Designing a nanobody against the quinol monooxygenase YgiN

The target was YgiN, a quinol monooxygenase from Alphaproteobacteria. The site was a methionine-rich helical surface, together with a neighbouring loop and the edge of a strand.

The target sequence, possibly one domain of the protein, was: MLILMGHITLAPSDVAEFLADTRDFVANTRKLDGCLFYSIAMDDQASGRVLTVERWKDQDALTAHTQRPEMAEVMGKWMGTIKMDIQKYDASNERDLTN

The starting binder was a nanobody of 119 residues: DVQLVESGGGLVQAGGSLRLSCAASGFTVGRAHTYWGRQAPGKGREWVSGILADDYLIAYASSVKGRFTISRDNAKNTLYLQMNNLKPEDTALYYCAKLNKDSDDRDYWGQGTQVTVSS

A model of the two together, with the target as the first chain:
Amino acid sequence: MLILMGHITLAPSDVAEFLADTRDFVANTRKLDGCLFYSIAMDDQASGRVLTVERWKDQDALTAHTQRPEMAEVMGKWMGTIKMDIQKYDASNERDLTN
Amino acid sequence: DVQLVESGGGLVQAGGSLRLSCAASGFTVGRAHTYWGRQAPGKGREWVSGILADDYLIAYASSVKGRFTISRDNAKNTLYLQMNNLKPEDTALYYCAKLNKDSDDRDYWGQGTQVTVSS
């Protein structure tokens, strides 16, 4: 299982448009086979900081996601504007919070 | 020091091809988020294509998708842009860049290489 988490930072004035542009992308991503968790959310408006957290079944699921036409569209618009500080981790032994 | 040196620009007729190179030093190109941008005379900078660390993602601006291909050679620490079916509107100063993680720091970019496409 893969966990991705970190921040996307952009001009504070662009954050609302970025979140709006990614709303449907996030909804569609959550429907993908092998997507276990996917969220892009405001962290701090004043600094233009957006939190992202993802869980993927495996690398193949993540790779299929990154190759989607919708991903290319979003990143074609935003990659030159955003800064990304996101790390990927291997994770195992998932259990309920109380176990 | 991070340094980026572009080459391979020139004058080409519409429909032609060019391959741009970006020699990088001070970082490992395969471990960084890198991109090509361009600036036409009298216009702002335009993002063209990017390749993220460890080949996580490759993306293209809609204006160049299907015509341009970004790639890298980790052994040479070099980023490339193959430009096919060039159009007069592709005329610009082309630069490569390394994305900076910190929002307070500007990205690193080179001096650029001029591409001129004649009709």
């Amino acid at each position: 299982m893969l966990i991705l988490m970190g921040h996307i930072t952009l001009a504070p004035s662009d954050v609302a448009e970025f979140l709006a542009d990614t709303r449907d992308f996030v909804a569609n991503t959550r429907k993908l086979d092998g997507c276990l968790f996917y969220s892009i959310a405001m962290d701090d408006q004043a600094s233009g900081r957006v939190l992202t957290v993802e869980r993927w079944k495996d690398q193949d699921a993540l790779t299929a996601h990154t190759q989607r036409p919708e991903m290319a569209e979003v990143m074609g618009k935003w990659m030159g504007t955003i800064k990304m500080d996101i790390q990927k981790y291997d994770a195992s032994n998932e259990r309920d919070l109380t176990n | 020091d991070v340094q980026l040196v572009e080459s391979g620009g020139g004058l080409v007729q519409a429909g032609g091809s060019l391959r741009l190179s970006c020699a990088a030093s001070g970082f490992t190109v395969g471990r960084a988020h890198t991109y090509w941008g361009r600036q036409a005379p009298g216009k702002g900078r335009e993002w063209v294509s990017g390749i993220l660390a460890d080949d996580y993602l490759i993306a293209y601006a809609s204006s160049v998708k299907g015509r341009f291909t970004i790639s890298r050679d980790n052994a040479k620490n070099t980023l490339y842009l193959q430009m096919n079916n060039l159009k007069p509107e592709d005329t610009a100063l082309y630069y490569c860049a390394k994305l900076n993680k910190d929002s307070d720091d500007r990205d690193y970019w080179g001096q650029g290489t001029q591409v001129t496409v004649s009709s």

All structures and binding effects here were inferred by computation, not observed in experiments. Numbering runs sequentially along each chain and follows no antibody scheme. Every mutation was in the binder, and each design was built from the running best and compared with it.

In the starting model, the binder's framework residue W47 and CDR2 residues L52, Y56, L57 and A59 covered the helical surface, including target M71, M75 and M79. In CDR3, S103 rested against target T9, while D105 and D107 made polar contacts with target K83 on the strand.

The first design was Y56T+K101F. Y56 had rested on target L62 and T66, with a backbone hydrogen bond to the latter, and K101 had brushed target K83, M84, D85 and Q87. The design scored below the start. It could not be placed reliably on the target, so its contacts were unknown, though threonine may have been too small to cover the helix.

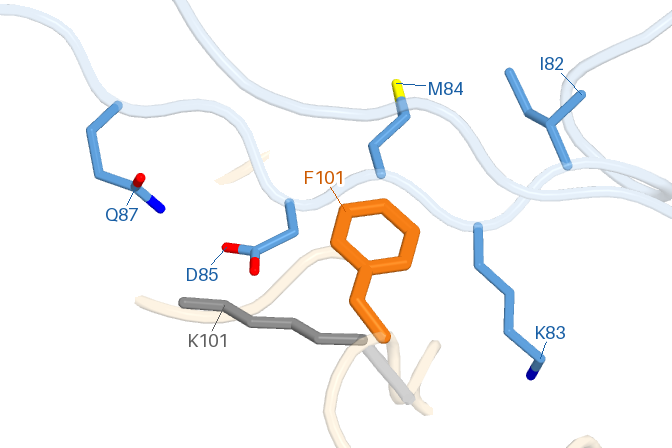
K101F overlaid on the earlier pose near target K83, M84, D85 and Q87, with the old side chain gray, the new one orange and target residues blue. Throughout, dashed lines are the polar contacts of just the one model drawn; the description keeps to bonds found in a majority of the models.

Next came Y56F+L57G+R106I+D107A. Beside Y56 on the helix, L57 had nestled among target T66, M71, M75 and M79. R106 had grazed target K83, and D107 had formed a salt bridge with it. Predicted affinity decreased, and no dependable binding geometry emerged. Stripping a leucine from the methionines was a plausible cost, but the other mutations could have contributed.

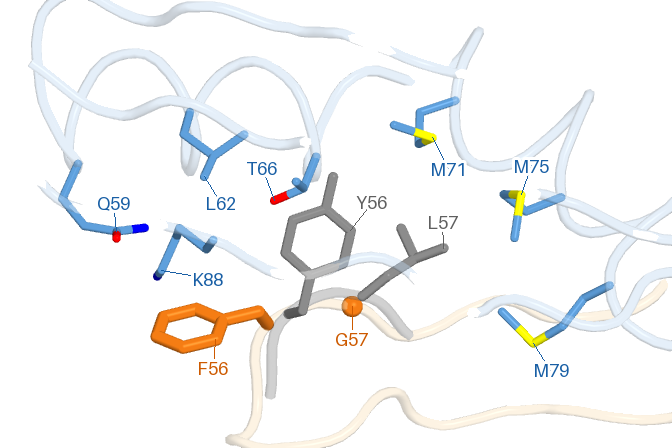
Y56F and L57G overlaid on the earlier pose, with target L62, T66, M71, M75 and M79.

R31N+L57N+L99Q+D107V altered that same leucine and salt bridge. It also changed R31, which had no steady partner, and L99, which had lightly touched target M79, I82 and M84. The combination was predicted to be damaging, and its placement was uncertain. A polar asparagine might have suited the methionines poorly, although no mutation could be judged separately.

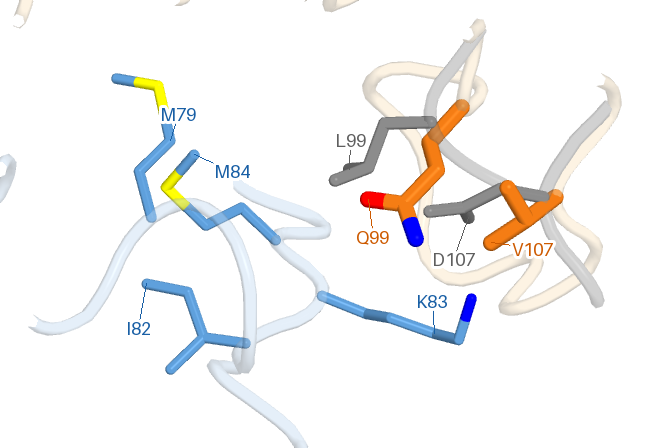
L99Q and D107V overlaid on the earlier pose, with target M79, I82, K83 and M84.

L52M+Y56L+A59L+D107Q changed much of the CDR2 surface. L52 had lain against target M79 and M84, Y56 against L62 and T66, and A59 against M75, while D107 had paired with target K83. This design scored below the running best and gave no trustworthy complex. The CDR2 replacements were all hydrophobic, so altered shape or the missing charge may have mattered.

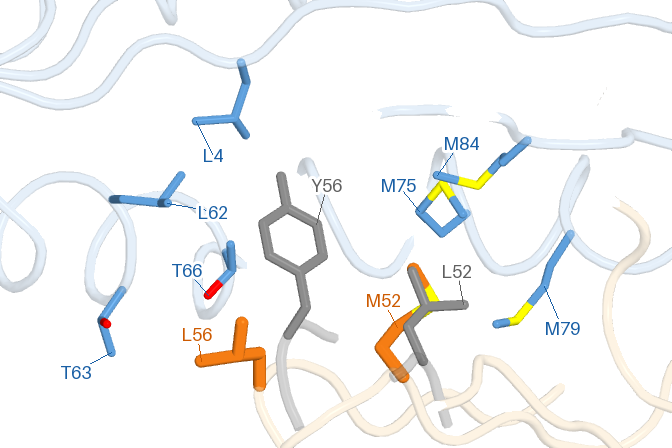
Y56L and L52M beside target L62, T66, M79 and M84.

In G50Y+Y56M+S103W+D107Q, the helix contact of Y56 and the salt bridge of D107 were changed again. G50 had just reached target M79, and S103 had sat against target T9. Predicted affinity fell, with the binder's position unresolved. Large rings in place of small residues may have been hard to accommodate.

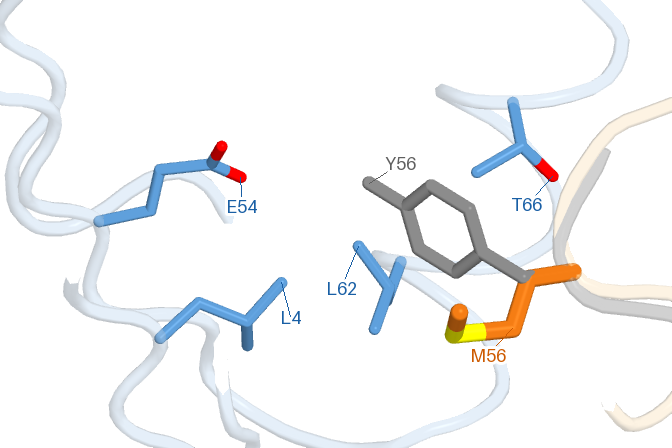
Y56M overlaid on the earlier pose, with target L4, E54, L62 and T66.

N100W changed a single CDR3 residue that had made only glancing contact with target K83. It was predicted to be damaging. There was no reliable pose to explain why, but tryptophan's bulk could have disturbed the loop beside the strand.

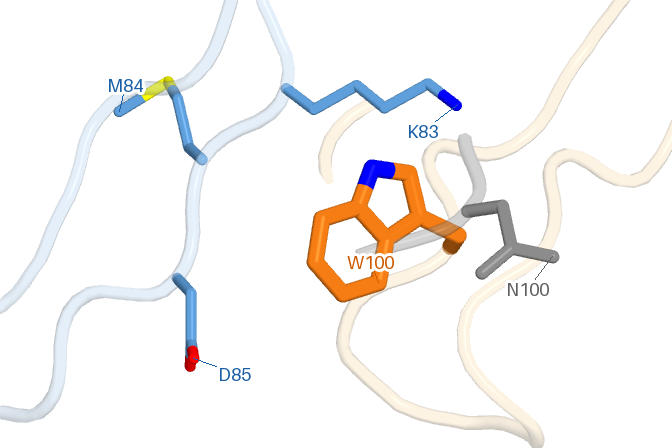
N100W beside target K83, M84 and D85.

N100Q+K101H kept both positions polar. The old residues had skimmed the target strand around K83. The pair scored below the running best, and the modelled complex was too uncertain to supply a reason.

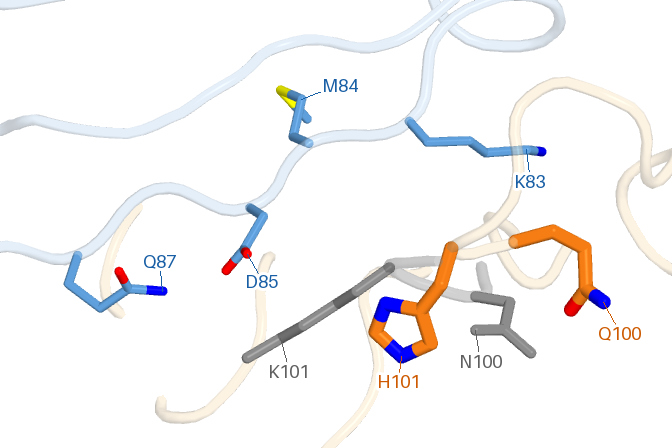
K101H and N100Q with target K83, M84, D85 and Q87.

L52F put an aromatic ring where leucine had met target M79 and M84. Predicted affinity decreased, and the binder found no convincing placement. Since both side chains are hydrophobic, this lone mutation suggested that size and shape mattered at position 52.

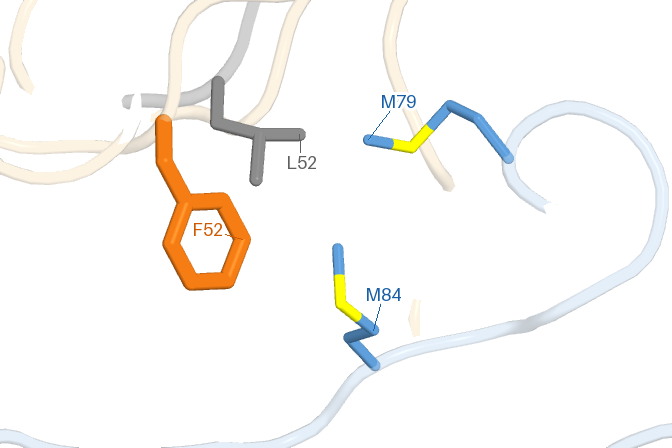
L52F with target M79 and M84.

L52Q+A59L replaced the same leucine, along with the alanine lying against target M75. The design scored below the running best, without interpretable contacts. Glutamine may have matched the methionines poorly, or the larger residue at 59 may have crowded the helix.

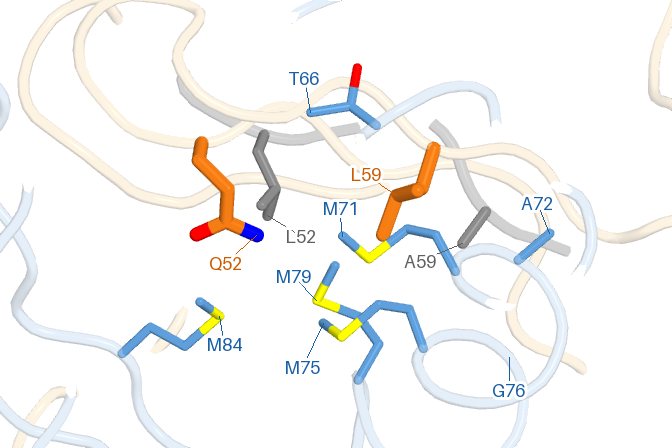
A59L and L52Q near target M75, M79 and M84.

H33W+G50F+Y56N+K101I spanned all three CDRs. Y56 had leaned on the target helix, whereas H33, G50 and K101 had only brushed target M84, M79 and the strand, respectively. The set was predicted to be damaging. With no dependable pose, the effects of added bulk and of the lost tyrosine ring could not be separated.

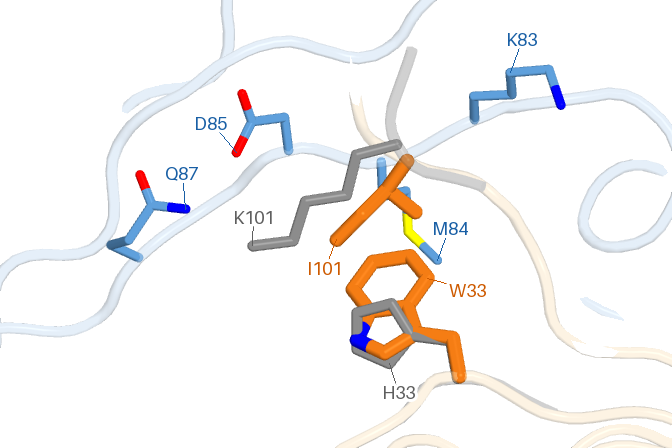
K101I and H33W overlaid on the earlier pose, with target K83, M84, D85 and Q87.

Y56V+K101Y revisited the tyrosine on target L62 and T66 and the lysine at the fringe of the strand. Predicted affinity dropped, and the binding geometry was unclear. Like the first design, it removed a ring at 56 and added one at 101, and either could have been responsible.

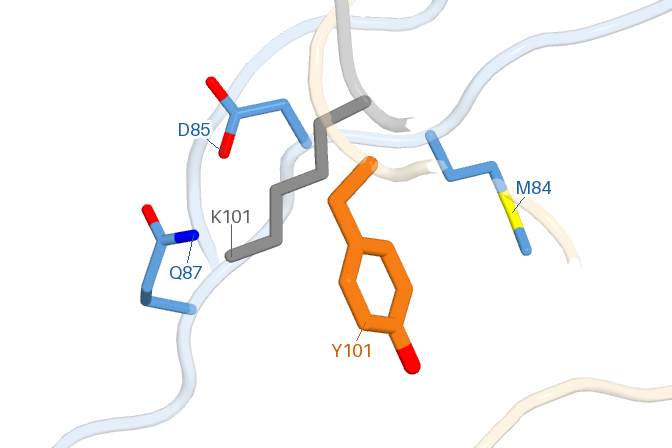
K101Y beside target M84, D85 and Q87.

L57Y changed only the leucine seated among target T66, M71, M75 and M79. It scored below the running best, which was still the starting nanobody. No reliable complex was obtained, but a longer, rigid side chain with a polar tip probably fitted this patch less well.

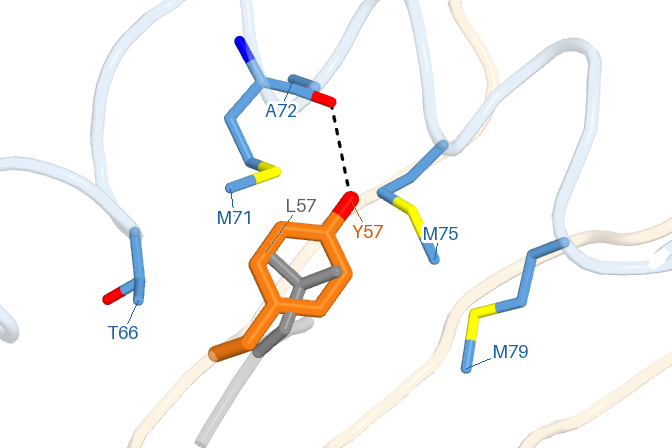
L57Y among target T66, M71, M75 and M79.

L99Q then appeared alone. This CDR3 leucine had made only marginal contact with target M79, I82 and M84. Predicted affinity increased greatly, and the design became the running best. Q99 lay against target K83 and hydrogen-bonded to the backbone of target M84. An exposed strand edge offers backbone groups that an amide can pair with and a leucine side chain cannot, which likely explained the gain. The same mutation had been in the third design, where its companions had apparently masked its value.

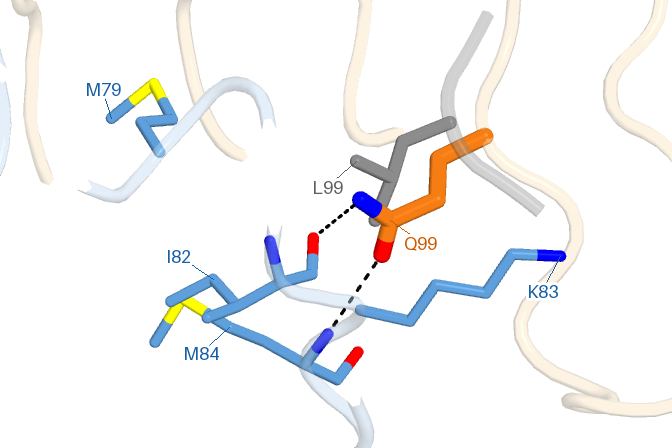
L99Q with target M79, I82, K83 and M84.

With Q99 carried forward, G50Y+N100W enlarged residues that had grazed target M79 and K83, respectively. The design scored far below the running best. Y50 now pressed on target M79, but binder L57 lost target M71 and M79, and binder A59 lost target M75. W100 still hardly reached target K83. The tyrosine may have wedged CDR2 away from the helices, though N100W had already been unfavorable alone and could have shared the blame.

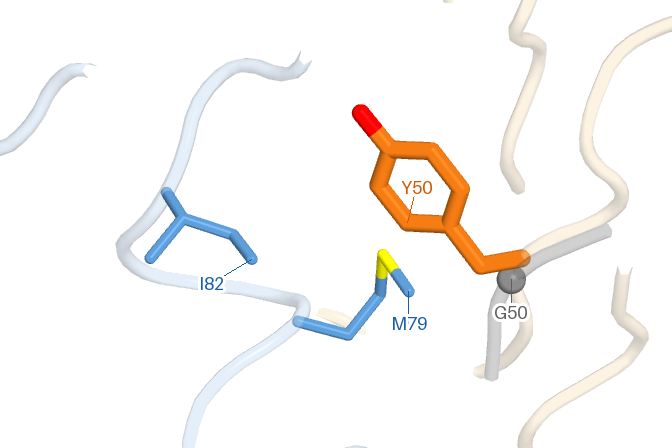
G50Y beside target M79 and I82.

The next design was V29I+Y56F+R106L+D107R. In the running best, V29 and R106 had no steady target contact, Y56 lay on target L4, L62 and T66, and D107 held its salt bridge to target K83. The set was predicted to be advantageous, and all four mutations were carried forward.

F56 stayed on target L62 and T66, and I29 made no steady contact. L106 settled against target K83, while R107 lay on target G80 and hydrogen-bonded to the backbone of target M79, G80 and I82. Elsewhere, binder Y35 gained target M79, S103 lost target T9, and D105 lost its hydrogen bond with target K83. The new CDR3 contacts plausibly outweighed the salt bridge, but no single mutation could take the credit.

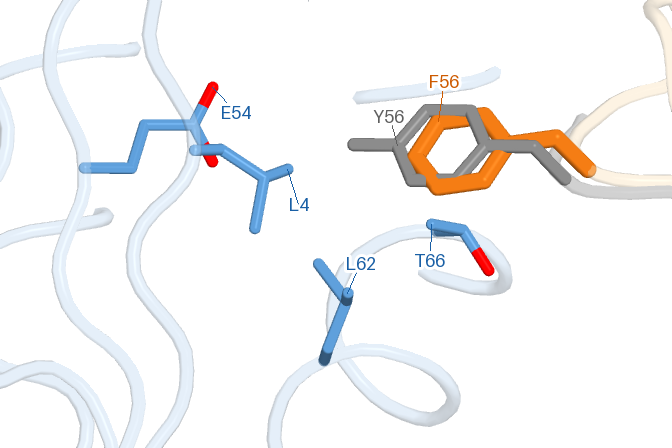
Y56F with target L4, E54, L62 and T66.

H33N+F56Y+L106I+R107V followed. H33 had brushed target M84, F56 had covered target L62 and T66, L106 had leaned on target K83, and R107 had bonded to the backbone around target G80. Predicted affinity decreased sharply. Neither I106 nor V107 held a steady contact, whereas N33 still brushed target M84 and Y56 kept the helix and added target L4. The loss therefore seemed to lie in CDR3, where the beta-branched residues may have lacked the reach or shape to meet the target.

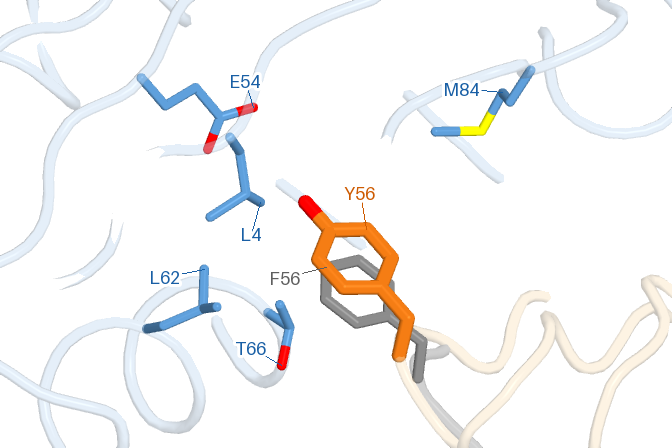
F56Y with target L4, L62, T66 and M84.

L57M+Q99F+N100W+K101Y involved both parts of the site. L57 had sat among the target's helical methionines, Q99 had bonded to target M84, and N100 and K101 had by now formed backbone hydrogen bonds with target K83. The design was predicted to be severely damaging and could not be positioned reliably. Phenylalanine could not supply glutamine's side-chain hydrogen bond, and consecutive aromatic residues may have distorted the loop. The effect of L57M itself remained unknown.

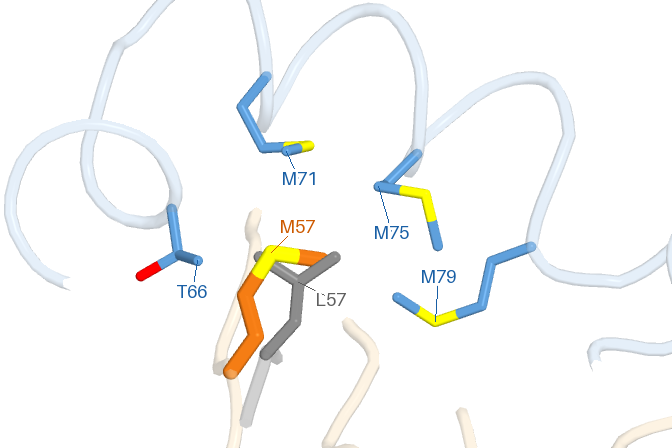
L57M among target T66, M71, M75 and M79.

L57G on its own removed the side chain that had touched target T66, M71, M75 and M79. It scored far below the running best, and G57 kept no steady contact. This was the clearest sign that filling the hydrophobic patch supported predicted binding. Taken with L57Y, it suggested that leucine was close to the size the patch could use.

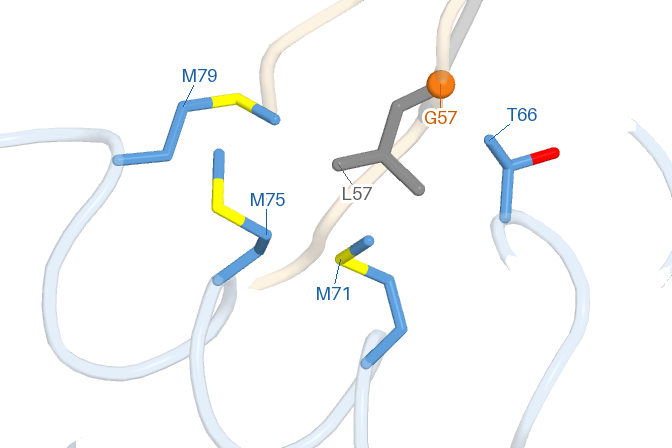
L57G with target T66, M71, M75 and M79.

K101L+R107Y replaced two positively charged residues. K101 had made a backbone hydrogen bond with target K83, and R107 had bonded to the backbone of target M79, G80 and I82. Predicted affinity increased, and both mutations were kept. L101 lay against target K83 and D85, while Y107 only skimmed target M79 and G80. Binder D105 regained its backbone hydrogen bond with target K83, and L106 reached target T81. Closer packing, or less positive charge near the target lysine, may have offset the loss of arginine's bonds, though neither mutation was tested alone.

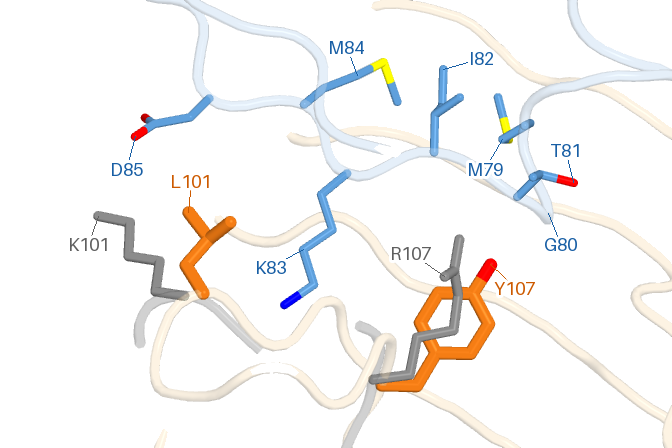
R107Y and K101L with target M79, G80, T81, K83 and D85.

That design was the best overall and scored far above the start, with a confidently modelled interface. It carried V29I+Y56F+L99Q+K101L+R106L+D107Y.

Its sequence was: DVQLVESGGGLVQAGGSLRLSCAASGFTIGRAHTYWGRQAPGKGREWVSGILADDFLIAYASSVKGRFTISRDNAKNTLYLQMNNLKPEDTALYYCAKQNLDSDDLYYWGQGTQVTVSS

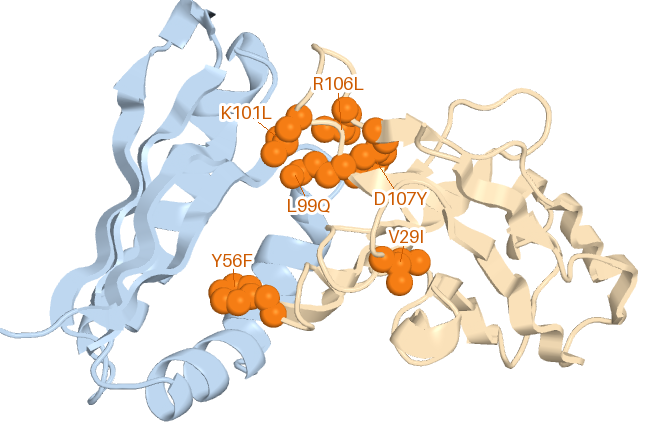
The whole final complex, with the target pale blue, the binder pale orange and side chains that differ from the start as orange spheres.

What, then, did this target want from a binder? Over its helices and methionines, the predictions favored a closely fitted hydrophobic surface: leucines at binder positions 52 and 57, small residues at 50 and 59, and an aromatic ring at 56 against target L4, L62 and T66. Binder H33, Y35 and W47 completed that surface. The evidence was firmest for the leucines, which were each mutated alone.

Along the strand, the predictions favored glutamine at binder position 99, bonding to the backbone of target M84, the only gain traced to one mutation. Around it, binder N100, S103 and D105 made backbone hydrogen bonds with target K83, and leucines at 101 and 106 lay against that lysine. Position 107 needed neither its original salt bridge nor arginine's hydrogen bonds in the best combination.

The predictions disfavored phenylalanine at 52, glycine or tyrosine at 57, and tryptophan at 100. With less certainty, because other mutations came along, they also disfavored a ring at 50, loss of the ring at 56, and beta-branched residues at 106 and 107.